# Shaping a nanobody against a lipocalin-like protein

Our target was a lipocalin-like domain-containing protein from Prevotellaceae. Its site combined strands rich in aromatic and aliphatic residues with loops bearing many acidic ones.

Target sequence: MLSKFLYRAAIVAALIFMTACGGGDDDGRRLGELIVGTWQRGWGEGDVVIDGDTDLGPDNFTYDQFVFRGDGNYNGMVRKGTFTAYDTEGMVIFEGDYQCDNNNLKLTYVDDDGAKRSLLAQVLSFTDSSVLIRYDYEQKGITVTFIIRKLSNETNGYSSSSVTSR

Starting nanobody: EVQLLESGGGEVQPGGSLRLSCAASGFTFSSSIMSWYRQAPGKQREWVSEILRLGTTRYAESVKGRFTISRDNAKNTLYLQMSSLRAEDTAVYYCAKKVFGDVFLGDFHWGQGTLVTVKP

All structures and outcomes here were computed rather than measured, so every effect on binding is a prediction. Numbering runs sequentially along each chain, without an antibody scheme.

## p.Leu105Gly

We began in CDR3, where the binder's Leu105 rested against target Leu56, Tyr137, Ile142 and Val144. The mutant scored far below the starting baseline. It had no reliable pose, probably because glycine removed hydrophobic packing and loosened the loop.

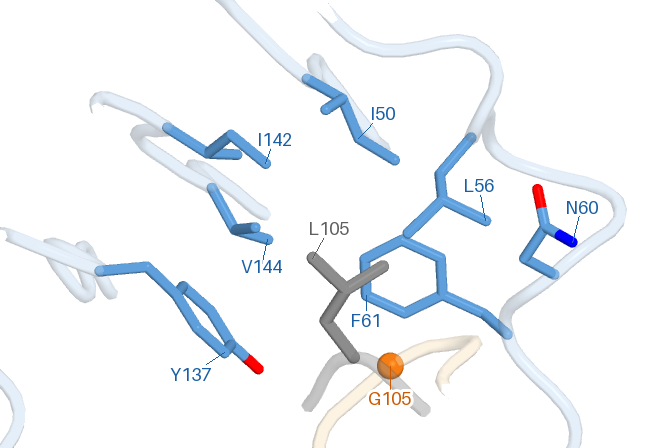
The p.Leu105Gly mutant overlaid on the baseline pose, with the old side chain gray, the new residue orange and target residues, including Leu56, Tyr137 and Ile142, blue. In every panel, a dashed line is a polar contact in that particular model; the text follows the consensus of the predictions, so the two can differ.

## p.Leu54Phe/p.Gly101Tyr/p.Asp102Trp

In CDR2, Leu54 touched target Glu89 and Met91. In CDR3, Gly101 grazed target Phe94, Tyr109, Asp111 and Arg117, while Asp102 hydrogen-bonded to target Tyr137. The substitutions were predicted to diminish binding greatly. No convincing complex formed, perhaps because three new rings crowded the interface.

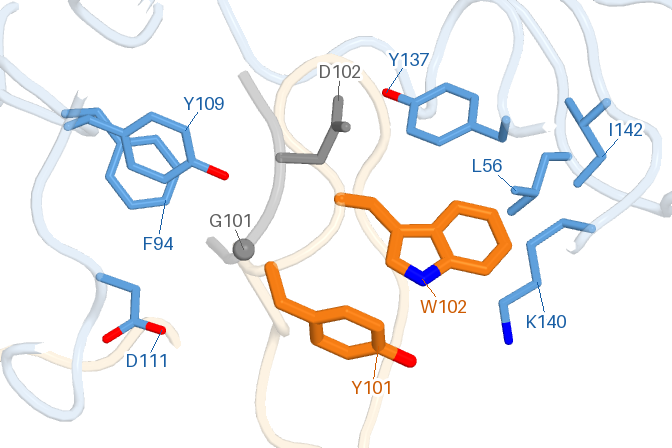
Substitutions p.Gly101Tyr/p.Asp102Trp with target Phe94, Tyr109 and Tyr137.

## p.Thr56Lys/p.Phe100Thr/p.Asp107Trp

The binder's Thr56 hydrogen-bonded to target Glu89, its Phe100 lay against target Thr62, Ile93 and Phe94, and its Asp107 brushed target Lys140. This mutant was far inferior by the score. Its placement was uncertain, and no single substitution could be blamed.

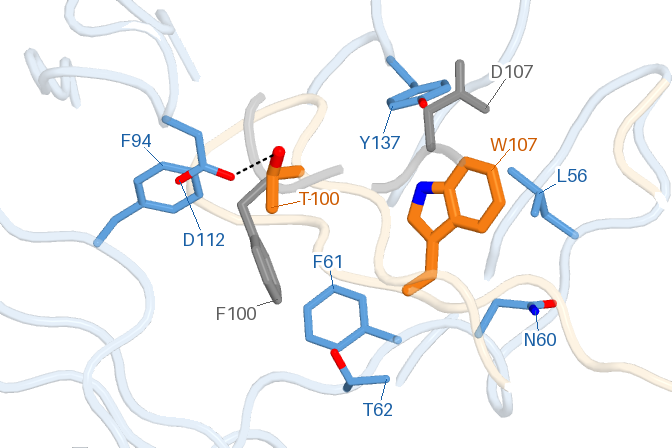
Substitutions p.Phe100Thr/p.Asp107Trp with target Thr62, Phe94 and Asp112.

## p.Gly101Arg

Next came Gly101 alone, with its faint contacts to target Phe94, Tyr109, Asp111 and Arg117. Arginine was predicted to strengthen binding, and this mutant became the baseline. Arg101 formed a salt bridge with target Asp113 and a backbone hydrogen bond to target Tyr109. These gains plausibly outweighed repulsion from the target's nearby Arg117.

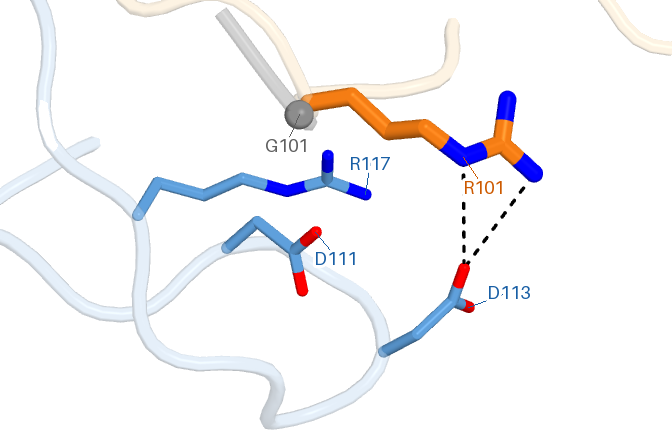
Substitution p.Gly101Arg with target Asp111, Asp113 and Arg117.

## p.Phe100Asn

In this baseline, Phe100 contacted target Thr62, Ile93, Phe94 and Asp112. The asparagine mutant scored below it. The backbone hydrogen bonds to Asp112 survived, but packing against Thr62 disappeared. A small polar amide presumably covered this partly hydrophobic patch less well than a ring.

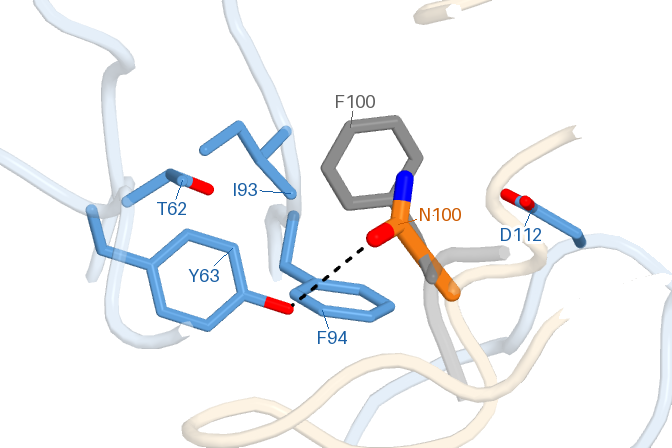
Substitution p.Phe100Asn with target Thr62, Ile93, Phe94 and Asp112.

## p.Leu52Arg/p.Arg101Lys/p.Leu105Pro

CDR2's Leu52 leaned on target Asp87 and Glu89, and Arg101 paired with target Asp113. Leu105 nestled among target residues including Ile50 and Leu56, its backbone hydrogen-bonded to target Tyr135. The combination was predicted to be strongly deleterious. No dependable pose emerged. Proline may have distorted CDR3, although its effect was not isolated.

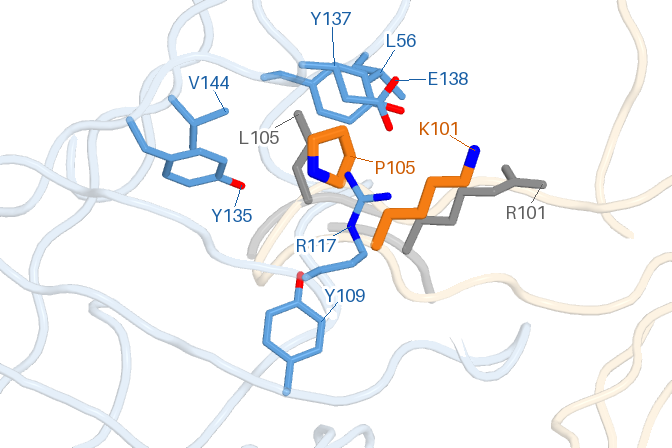
Substitutions p.Arg101Lys/p.Leu105Pro with target Leu56, Tyr109 and Tyr135.

## p.Gly55Asn/p.Thr56Arg/p.Lys98Gln

Gly55 and Thr56 of CDR2 both hydrogen-bonded to target Glu89, while CDR3's Lys98 skimmed target Asp59, Phe61 and Asp112. The mutant scored far below the baseline. It could not be placed reliably, possibly because the turn holding Glu89 was disturbed.

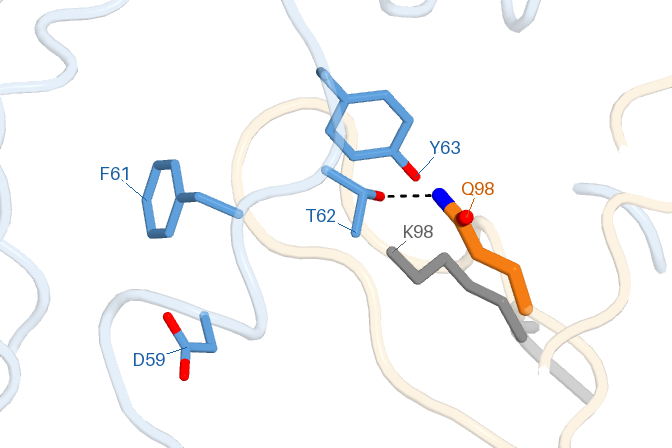
Substitution p.Lys98Gln with target Asp59, Phe61 and Thr62.

## p.Leu52Phe

Here a ring replaced the binder's Leu52, which sat against target Asp87 and Glu89. The substitution was predicted to be about neutral and was not kept. Phe52 also reached target Thr88, but CDR3 lost backbone hydrogen bonds to target Thr62, so gains and losses may have cancelled.

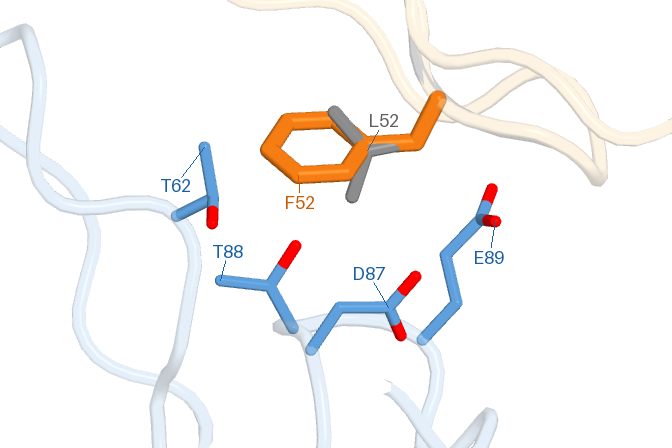
Substitution p.Leu52Phe with target Asp87, Thr88 and Glu89.

## p.Arg101Phe/p.Val103Met/p.Phe104Val

Within CDR3, Arg101 bridged to target Asp113, Val103 met target Phe66, Phe83, Phe94, Leu107 and Tyr109, and Phe104 touched residues including target Leu119, Tyr135 and Phe146. The substitutions were predicted to weaken binding sharply. The pose became uncertain, perhaps from losing a charge pair while reshaping two hydrophobic anchors.

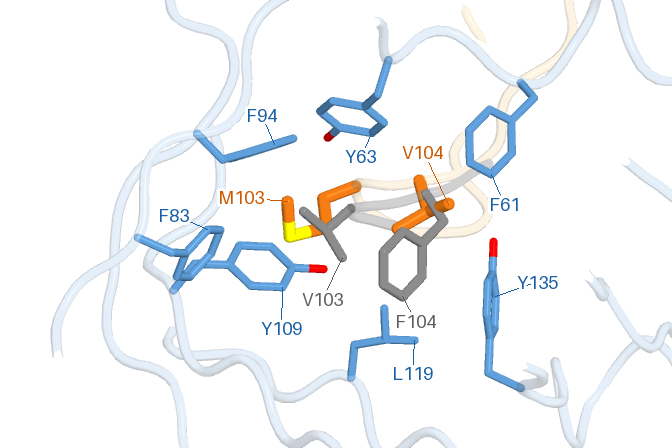
Substitutions p.Val103Met/p.Phe104Val with target Phe83, Phe94 and Tyr135.

## p.Leu52Arg/p.Leu54Gly/p.Phe100Tyr

Both CDR2 leucines touched target Glu89, while Phe100 covered target Ile93 and Phe94. By the score, this mutant was far inferior. Without a trustworthy pose, contacts could not tell us which substitution mattered.

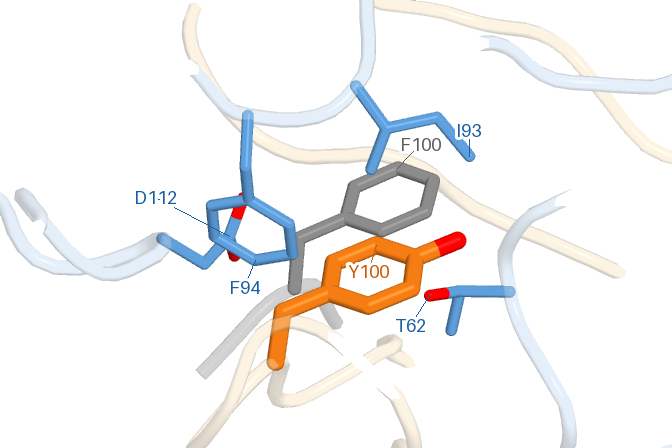
Substitution p.Phe100Tyr with target Thr62, Ile93 and Phe94.

## p.Val103Tyr

The binder's Val103 occupied the pocket lined by target Phe66, Phe83, Phe94, Leu107 and Tyr109. Tyrosine was predicted to diminish binding greatly. No reliable arrangement appeared; one possibility is that its hydroxyl found neither room nor a partner there.

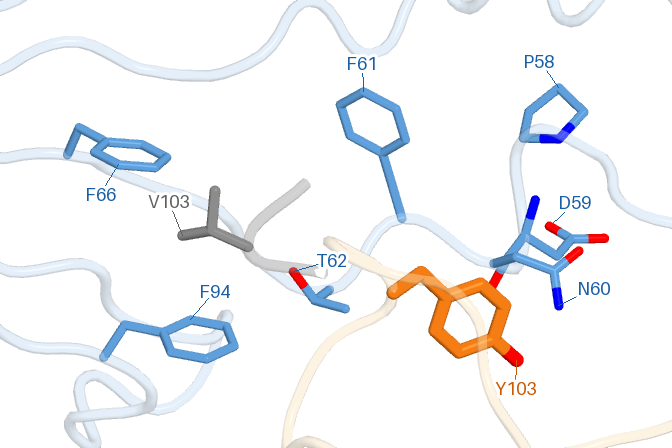
The p.Val103Tyr mutant overlaid on the baseline pose, with target Phe61, Phe66 and Phe94.

## p.Val103Glu

The same valine, among the same aromatic neighbours, now became glutamate. This mutant scored far below the baseline. It lacked a credible pose, consistent with the cost of burying a charge among hydrophobic residues.

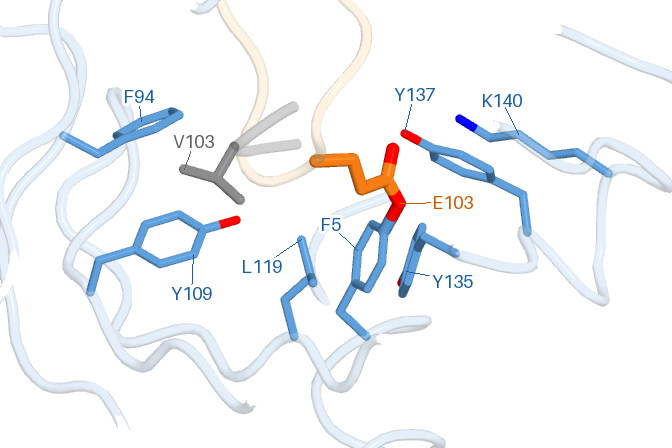
Substitution p.Val103Glu with target Phe94, Tyr109 and Leu119.

## p.Ser32Tyr/p.Val103Phe/p.Gly106Ala

CDR1's Ser32 had no lasting target contact, Val103 sat in the aromatic pocket, and Gly106 shared a backbone hydrogen bond with target Asn60. Together, the substitutions were predicted to boost binding, and all three joined Arg101 in the baseline.

Phe103 kept valine's packing partners and added target Tyr63 and Leu119. Tyr32 only grazed target Asp112, as Ala106 did target Leu56. Filling the pocket with a ring lacking tyrosine's hydroxyl was a plausible explanation, but no mutant isolated it.

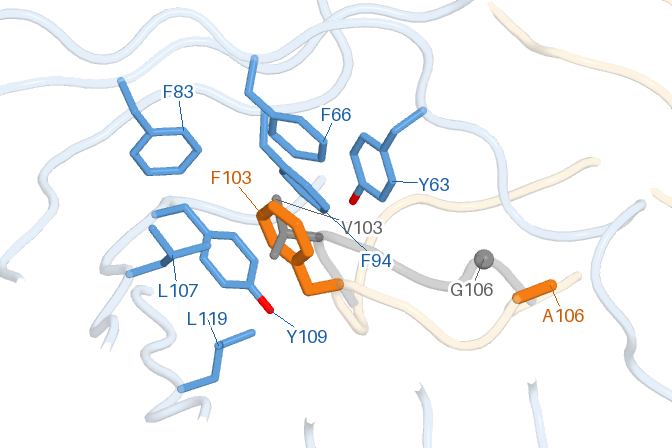
Substitutions p.Val103Phe/p.Gly106Ala with target Tyr63, Phe66, Phe83 and Leu119.

## p.Leu52Phe

In the new baseline, Leu52 still touched target Asp87 and Glu89. Phenylalanine scored about level with it, so leucine stayed. The ring added a contact with target Thr62, which apparently contributed little.

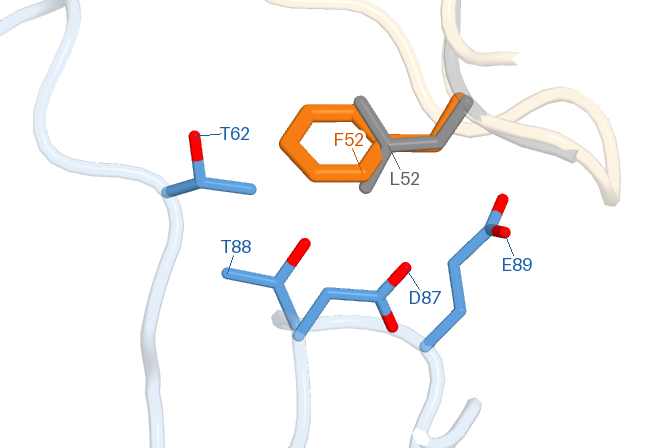
Substitution p.Leu52Phe with target Thr62, Asp87 and Glu89.

## p.Arg58Tyr/p.Phe100Leu/p.Phe103Ile

CDR2's Arg58 hydrogen-bonded to the backbone of target Asp59, Phe100 lay against target Thr62, Ile93, Phe94 and Asp112, and Phe103 filled the pocket. The mutant was inferior by the score. Tyr58 traded Asp59 for target Thr88 and Arg166, Leu100 lost packing against target Asp112, and Ile103 no longer reached target Tyr63. The smaller CDR3 side chains may have fitted less snugly, though the three effects could not be separated.

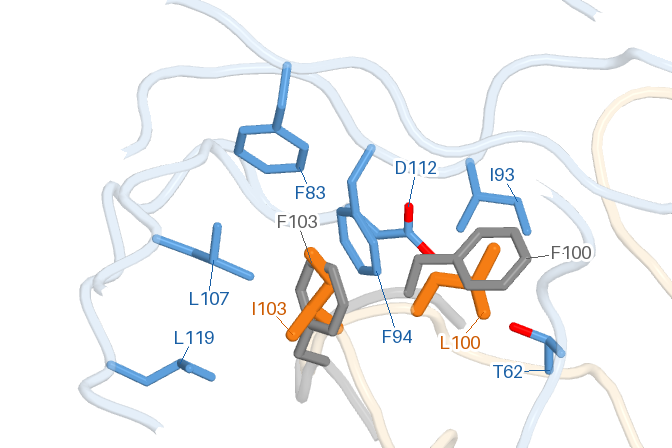
Substitutions p.Phe100Leu/p.Phe103Ile with target Phe83, Phe94 and Asp112.

## p.Arg101Leu

The binder's Arg101 held its salt bridge to target Asp113, with backbone hydrogen bonds to target Tyr109 and Arg117. Leucine was predicted to be strongly deleterious. No reliable pose remained. Since glycine had managed without the bridge, a bulky hydrophobic group probably also suited these charged surroundings poorly.

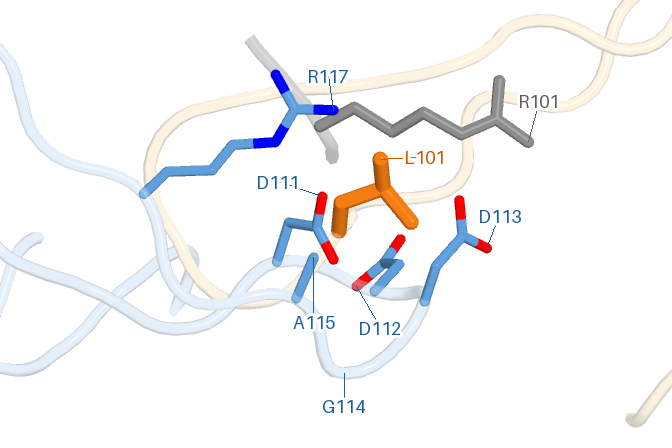
The p.Arg101Leu mutant overlaid on the baseline pose, with target Asp111, Asp113 and Arg117.

## p.Ser32Tyr/p.Gly101Arg/p.Val103Phe/p.Gly106Ala

The best design overall carried these four substitutions and scored far above the start, with a confidently modelled interface.

Final nanobody: EVQLLESGGGEVQPGGSLRLSCAASGFTFSSYIMSWYRQAPGKQREWVSEILRLGTTRYAESVKGRFTISRDNAKNTLYLQMSSLRAEDTAVYYCAKKVFRDFFLADFHWGQGTLVTVKP

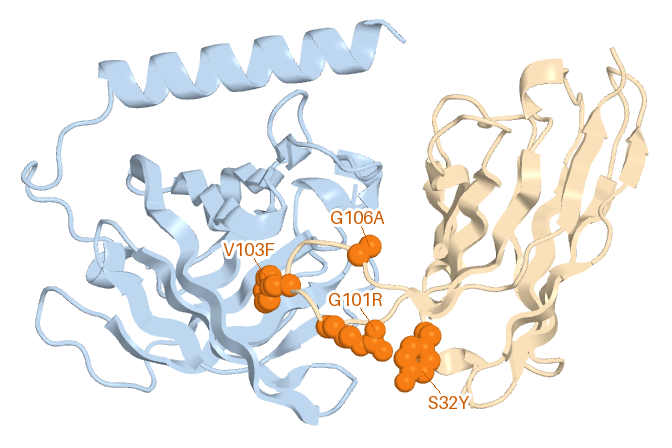
The whole complex, with the target pale blue, the binder pale orange and side chains differing from the start as orange spheres.

So what did this target want? The predictions favored a hydrophobic CDR3 tip: Phe103 in the aromatic pocket, Phe104 and Leu105 against neighbouring nonpolar residues, and Phe100 over target Ile93 and Phe94. At binder position 101 they favored arginine, within reach of target Asp113. CDR2 residues 53 to 56 held target Glu89 through backbone hydrogen bonds, Arg53 paired with target Asp87, and position 52 accepted leucine or phenylalanine.

Single substitutions argued against asparagine at binder position 100, leucine at 101, tyrosine or glutamate at 103, and glycine at 105. The predictions also favored leaving positions 54 to 56 alone, although that evidence came only from combined substitutions.